An arginine on one helix of this gammaproteobacterial protein-tyrosine-phosphatase offers a binder several kinds of chemistry at once: a positive charge, hydrogen-bond donors and a long stem for nonpolar side chains to lean on. Around it lie hydrophobic residues, another arginine and a beta strand. The binder here is a nanobody, edited by a script that always works from the best design so far, the current lead. All structures are computed, and every outcome is a prediction from the modelled interface, with nothing measured.

Target sequence: MSHPFDELVLEGSAALLFTPCPGTKTEALKDALLTLKQAGASAILTLMPREEMELNQVTDLPALCEELGLAWFHCPIEDDHAPRADFATAWQQQGPQIHQLLKEGKKVAIHCKGGSGRTGLVAAQILLERGIDKERVKQRIQALRPNALTLAPHQAYFQSLS

Starting nanobody: QVQLVESGGGSVQAGGSLRLSCAASGSTSRIVARAWFRQAPGKGREGVAVIGLGAYYADAVKGRFTISQDNAKNTLYLQMNSLKPEDTAMYYCAADEIYIKGGGLFDPAFYAYWGQGTQVTVSS

Predicted starting complex, target first:
Amino acid sequence: MSHPFDELVLEGSAALLFTPCPGTKTEALKDALLTLKQAGASAILTLMPREEMELNQVTDLPALCEELGLAWFHCPIEDDHAPRADFATAWQQQGPQIHQLLKEGKKVAIHCKGGSGRTGLVAAQILLERGIDKERVKQRIQALRPNALTLAPHQAYFQSLS
Amino acid sequence: QVQLVESGGGSVQAGGSLRLSCAASGSTSRIVARAWFRQAPGKGREGVAVIGLGAYYADAVKGRFTISQDNAKNTLYLQMNSLKPEDTAMYYCAADEIYIKGGGLFDPAFYAYWGQGTQVTVSS
Repeated sequence: MSHPFDELVLEGSAALLFTPCPGTKTEALKDALLTLKQAGASAILTLMPREEMELNQVTDLPALCEELGLAWFHCPIEDDHAPRADFATAWQQQGPQIHQLLKEGKKVAIHCKGGSGRTGLVAAQILLERGIDKERVKQRIQALRPNALTLAPHQAYFQSLS
Repeated sequence: QVQLVESGGGSVQAGGSLRLSCAASGSTSRIVARAWFRQAPGKGREGVAVIGLGAYYADAVKGRFTISQDNAKNTLYLQMNSLKPEDTAMYYCAADEIYIKGGGLFDPAFYAYWGQGTQVTVSS
């Protein structure tokens, strides 16, 4: 009955929760966010562009996160595409805040629509930025999301990261 | 870099006990999963015990082996009681920076750092 997620644990009790879009599975949006909060999430990172959020009737994400005391981050990636300049601009501003939460031992839930391709790609970027070897990052992400990092634009983007 | 060095191996008669230690050095603050694996001659490397969010054991050693750690000393332990000849193997300490909740605990591919091993020989 509860909103599904998978947990990748990092040092200091920090974690990344891989999850599909709250409100698009078995629970309504607010209940799905509560499920993630009860699992320990302090923040929600939404990778769906605004138009995709409208199509899935989840535009209330920021207001509901505020109500529930969850930080809300928005770094949009168009489905089936590599992150573009809008993602890069958002990440430049919001990425450091996400890393600070992880340094504090907090958990961040990351979602796109399905919680797989774009979610796995951004989780991979976070792990690489934390200094984990690129091949091991790929292995760990694909253990949770076998289809992550398999689309050519995602592979090219991931390879371009230092 | 993380370096792992095992100690405490040796020969013992069946029914006896040994305590293995694994001293970690280097950038150990990033480690979230620590494990013992073993490899008998002609066999693959198999998981024995893992400590992450909790302690987990292979079926063959449940109730006989105990994994523990001392974070102040950066040391992982394996207390091995009621040893059997089947426990004869090279024992390896392993560690990783990522712990995937619910899967992969006993898969050696999910551990980035490895010790050189310590031999345990159990005679009947």

Numbering runs sequentially along each chain and follows no antibody scheme. That arginine is the target's Arg140, and the nanobody reaches it with its CDR3 loop, which also runs along the target strand from Glu7 to Val9. CDR1 and CDR2 meet the same strand between Val9 and Glu11.

## Ala33Ser/Ala109Thr

With Ala33Ser in CDR1 and Ala109Thr in CDR3, predicted binding is improved. Binder position 33 has no lasting contact with the target either way, and Thr109 keeps the backbone hydrogen bond that alanine made to the target's Gln139.

The gain appears elsewhere, as the binder's Glu97 forms a salt bridge with the target's Arg136. The edits may shift the loop enough to allow this, but neither can be credited separately. Both are carried forward.

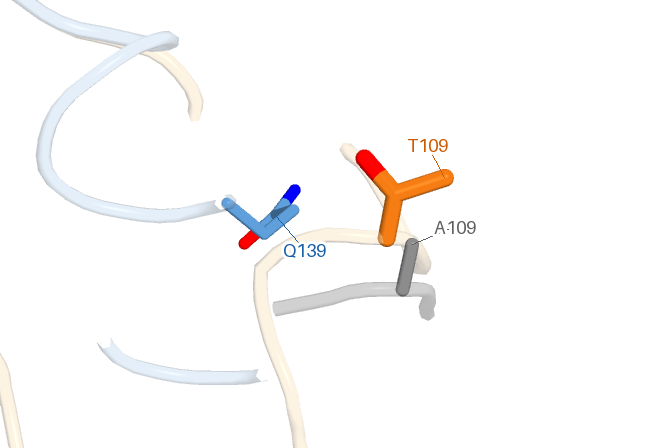
Ala109Thr beside the target's Gln139, with the old side chain in gray, the new one in orange and target residues in blue. Throughout, dashed lines are the polar contacts of just the one model drawn; some don't hold up in repeat predictions, and the text doesn't count them.

## Asp96Trp

Computed binding goes down sharply with Asp96Trp in CDR3. In the current lead, Asp96 forms a salt bridge with the target's Arg140, while the variant cannot be placed on the target with confidence. Tryptophan removes the negative charge and adds a bulky ring, and either could be the problem. Asp96 stays.

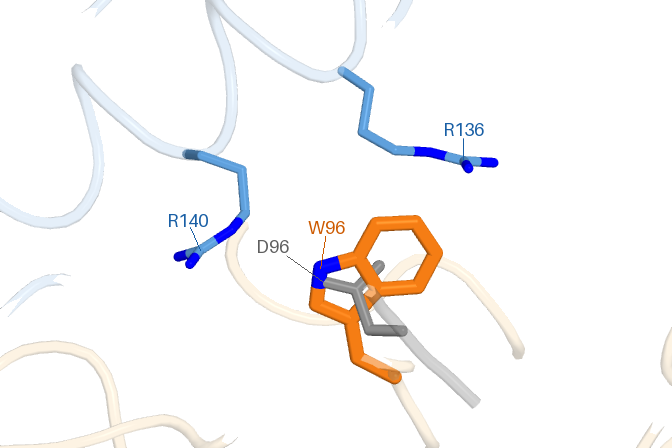
Asp96Trp with the target's Arg136 and Arg140.

## Thr109Pro/Tyr111His

The CDR3 pair Thr109Pro/Tyr111His is computed to be strongly unfavorable. Thr109's backbone hydrogen bond to the target's Gln139 disappears, and proline makes no stable contact in its place. Binder position 111 only grazes the target's Arg140, whether tyrosine or histidine.

Proline has no backbone NH and restricts the shape of a loop, making it the likelier cause, though the histidine may contribute. Neither edit is kept.

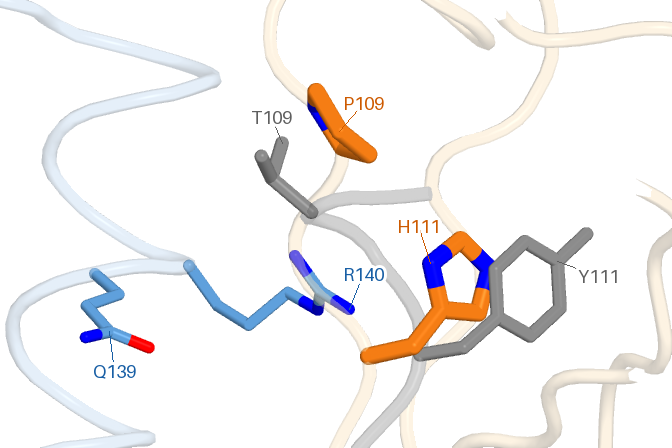
Thr109Pro/Tyr111His with the target's Gln139 and Arg140.

## Glu97Gly

Glu97Gly, in CDR3, greatly reduces predicted binding. It removes the carboxylate that paired with the target's Arg136, and the modelled binding position becomes uncertain. The starting design had a pose without this particular salt bridge, so glycine's extra backbone freedom may matter alongside the lost charge. The current lead keeps its glutamate.

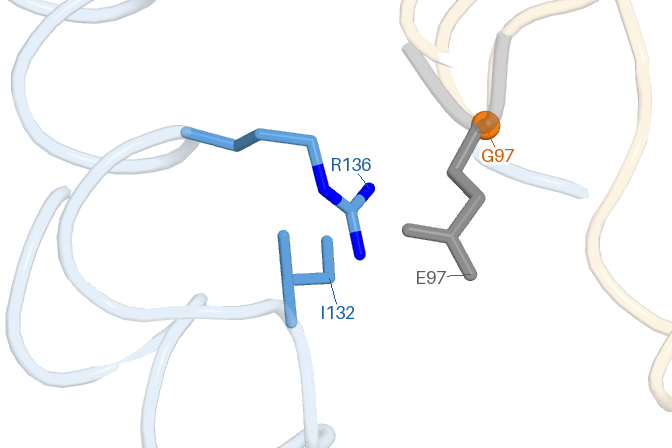
Glu97Gly, laid onto the earlier design's pose, with the target's Ile132 and Arg136.

## Phe110Arg/Tyr111Trp

For Phe110Arg/Tyr111Trp, both in CDR3, computed binding falls a long way. Phe110 had rested against the target's Ala143 and made a backbone hydrogen bond to Arg140, which Tyr111 only brushed. No reliable arrangement emerges for the variant.

An arginine here would bring positive charge to an already positive helix and give up a nonpolar ring. That is a plausible explanation, although the larger tryptophan could also disturb the loop. Both edits are dropped.

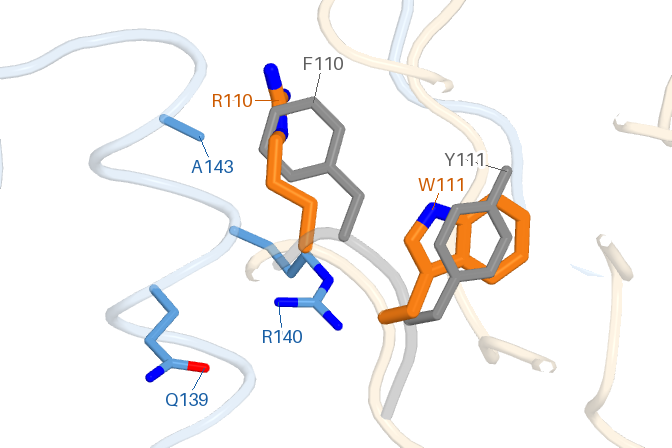
Phe110Arg/Tyr111Trp with the target's Gln139, Arg140 and Ala143.

## Ile100Gly

Predicted binding is much reduced by Ile100Gly in CDR3. The isoleucine sits against the target's Leu144, and without it the model finds no dependable docking position. Glycine probably leaves a hydrophobic surface uncovered while loosening the stretch of loop that follows the target strand. Ile100 remains.

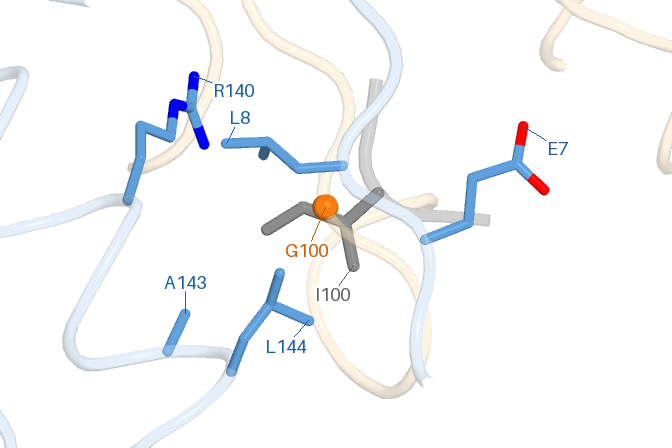
Ile100Gly with the target's Glu7, Leu8, Arg140, Ala143 and Leu144.

## Ser29Leu/Lys101Leu

Combining Ser29Leu in CDR1 with Lys101Leu in CDR3 sends computed binding steeply down. Ser29 had only a glancing contact with the target's Glu11. Lys101 did much more, lying against the target's Glu7, forming a salt bridge with it and hydrogen bonding backbone to backbone. The variant's placement is too uncertain to read contacts from.

Leucine would remove a like-charge approach to the target's Lys107, but it cannot supply the salt bridge. That loss is the more obvious suspect, though it is not tested alone. The pair is discarded.

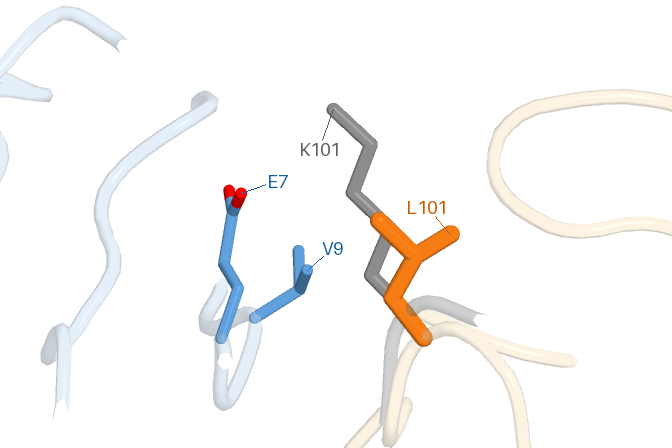
Lys101Leu with the target's Glu7 and Val9.

## Ile98Val/Tyr113Leu

Ile98Val/Tyr113Leu, in CDR3, is computed to be highly unfavorable. Ile98 nestles among the target's Leu8, Leu127, Ile132 and Arg140. Valine, one carbon shorter, still reaches Leu8 and Arg140 but loses Leu127 and Ile132. Leu113 gives up tyrosine's faint contact with the target's Arg136, and the binder's Glu97 loses its salt bridge to that arginine.

An underfilled pocket could explain the drop, but so could a change around position 113. The current lead is retained.

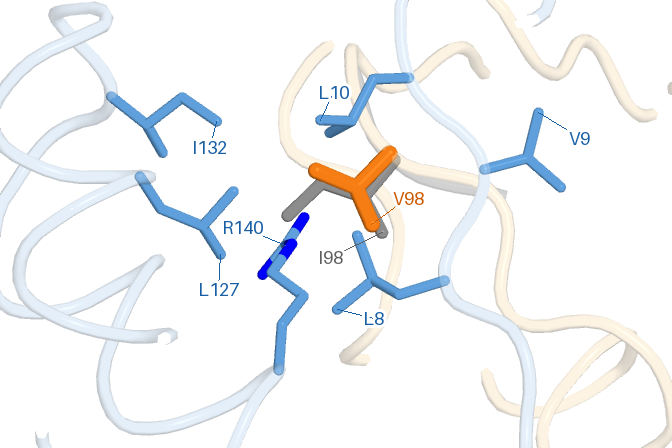
Ile98Val with the target's Leu8, Leu127, Ile132 and Arg140 among the residues drawn.

## Gly103Leu

Computed binding goes up with Gly103Leu in CDR3. Glycine had no persistent contact, whereas leucine lies against the target's Ala143 and Leu144. The binder's Ile100 also gains contact with the target's Leu8.

This single edit appears to extend the hydrophobic interface over a nonpolar patch of helix, perhaps settling the neighboring loop as well. The variant becomes the current lead.

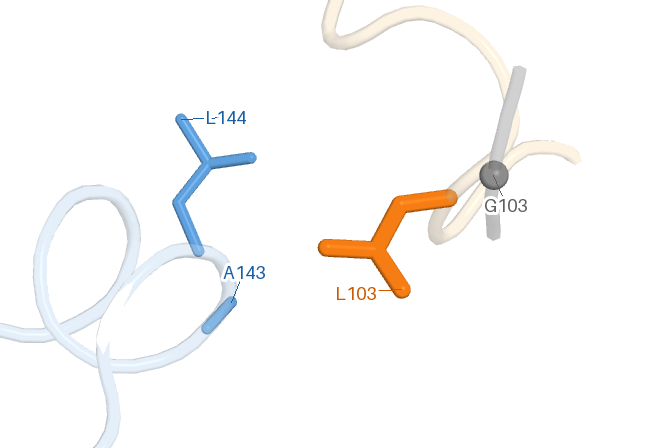
Gly103Leu with the target's Ala143 and Leu144.

## Thr109Gln/Phe110Asn

With the CDR3 edits Thr109Gln/Phe110Asn, predicted binding is heavily reduced. Position 109's backbone hydrogen bond, which in the current lead goes to the target's Arg140, moves to Arg136. Phe110 lay across the target's Gln139, Arg140 and Ala143. Asparagine keeps the packing and backbone bond with Arg140 and hydrogen bonds to Gln139, but leaves Ala143.

The binder's Asp96 gains a salt bridge to Arg136 as Glu97 loses its own, and Ile100 comes away from Arg140. The new polar contacts seem a poor trade for the lost packing, and neither edit is adopted.

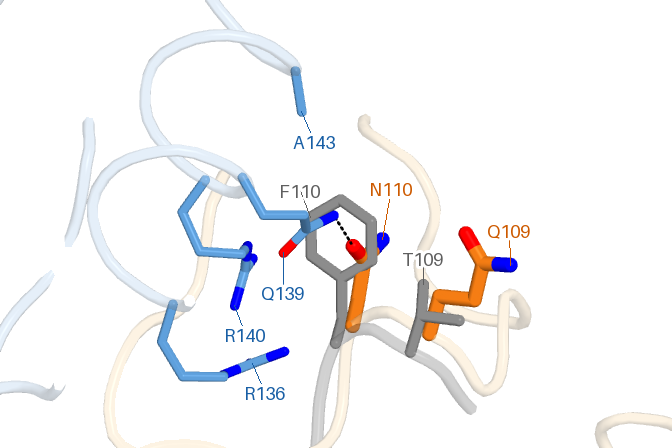
Thr109Gln/Phe110Asn with the target's Arg136, Gln139, Arg140 and Ala143.

## Asp96Arg/Tyr99Lys

A large drop in computed binding follows Asp96Arg/Tyr99Lys in CDR3. Asp96 had paired with the target's Arg140, while Tyr99 leaned on the target's Val9 and hydrogen bonded to it backbone to backbone. The variant has no trustworthy pose.

Arginine at 96 would turn attraction into repulsion, which fits the earlier loss when tryptophan replaced this acid. The lysine's share is unknown, and both edits are set aside.

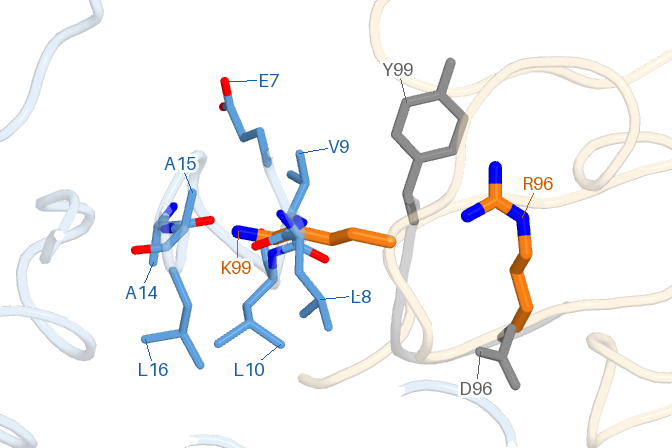
Asp96Arg/Tyr99Lys, laid onto the earlier design's pose, with target residues including Glu7, Leu8, Val9 and Leu10.

## Gly52Ala/Tyr56His

The CDR2 pair Gly52Ala/Tyr56His is computed to be favorable. Neither position holds a contact with the target before or after, so the contacts do not explain the result. An indirect effect on loop shape is possible. Both edits join the current lead.

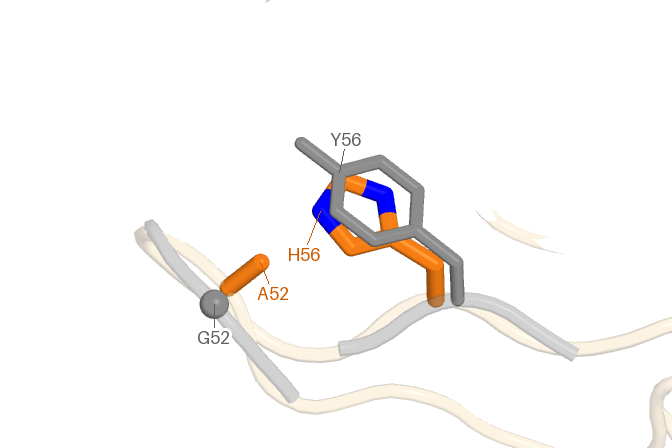
Gly52Ala/Tyr56His, with no target residue close enough to be drawn.

## Leu103Phe/Tyr113Ser

Predicted binding is reduced with Leu103Phe/Tyr113Ser in CDR3. Phenylalanine touches the target's Ala143, just as leucine does in the current lead, while serine loses tyrosine's light contact with the target's Arg136.

The larger ring gains no new partner. Tyr113 has now been replaced in two unfavorable variants, so it may support the loop, but each had another edit that could be responsible. Leu103 and Tyr113 stay.

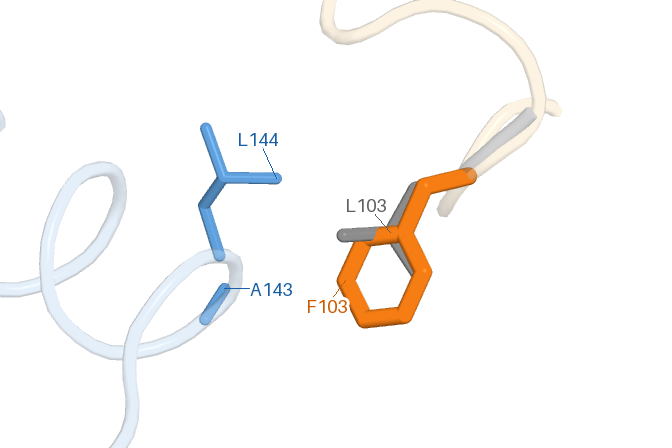
Leu103Phe with the target's Ala143 and Leu144.

## Ser29Tyr/Tyr99Phe

Ser29Tyr in CDR1 and Tyr99Phe in CDR3 leave predicted binding essentially unchanged. Position 29 still just skims the target's Glu11. Phe99 preserves both the packing and the backbone hydrogen bond with the target's Val9, although the binder's Leu53 slips off that valine.

Tyr99's hydroxyl therefore looks dispensable, unless the two edits offset each other. With no clear gain, the current lead stands.

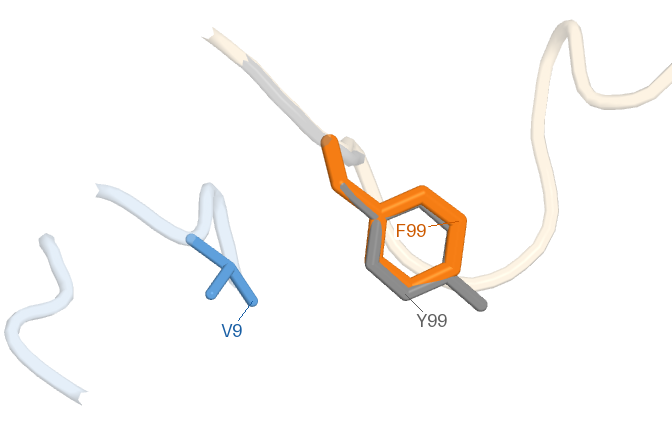
Tyr99Phe with the target's Val9.

## Val32Arg

Computed binding goes down substantially with Val32Arg in CDR1. Valine fits against the target's Leu10 and Glu11. Arginine instead lies along Val9 and Leu10 and hydrogen bonds to the backbone of the target's Gly12, forming no salt bridge with Glu11.

The binder's Leu53 again leaves Val9, but the previous variant tolerated that. More likely, a long charged side chain suits this spot less well than a compact nonpolar one. Val32 is kept.

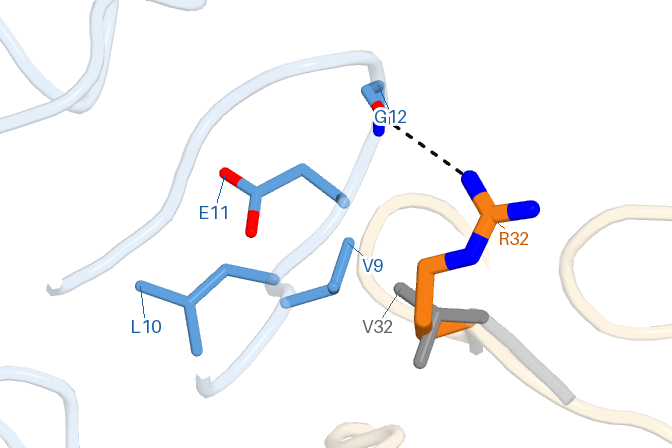
Val32Arg with the target's Val9, Leu10, Glu11 and Gly12.

## The overall best design

The best design carries Ala33Ser/Gly52Ala/Tyr56His/Gly103Leu/Ala109Thr. Its predicted binding is far better than the starting nanobody's, and its interface is modelled with confidence.

Final sequence: QVQLVESGGGSVQAGGSLRLSCAASGSTSRIVSRAWFRQAPGKGREGVAVIALGAHYADAVKGRFTISQDNAKNTLYLQMNSLKPEDTAMYYCAADEIYIKGLGLFDPTFYAYWGQGTQVTVSS

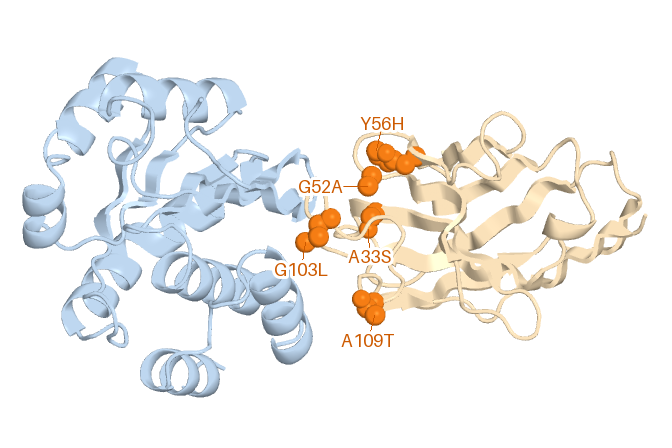
The whole final complex, with the target in pale blue, the binder in pale orange and side chains that differ from the start as orange spheres.

## What this target wants

The predictions favor a CDR3 that matches the site's charges and covers its nonpolar surface. Acidic binder residues at 96 and 97 pair with the target's Arg140 and Arg136, and Lys101 pairs with Glu7. Ile98 fills the pocket by the target's Leu8, Leu127 and Ile132, while Ile100, Leu103 and Phe110 cover the patch around Arg140, Ala143 and Leu144.

Along the target strand, the favored design makes backbone hydrogen bonds from binder positions 99 and 101, with an aromatic ring at 99 and a compact hydrophobic residue at 32. Binder position 29 seems more tolerant.

The predictions argue against glycine at 97 or 100, tryptophan at 96 and arginine at 32. Less certainly, because these edits came in pairs, they discourage positive charge facing the target's arginines, losing the charge at 101, shortening Ile98, proline at 109 and a polar replacement for Phe110.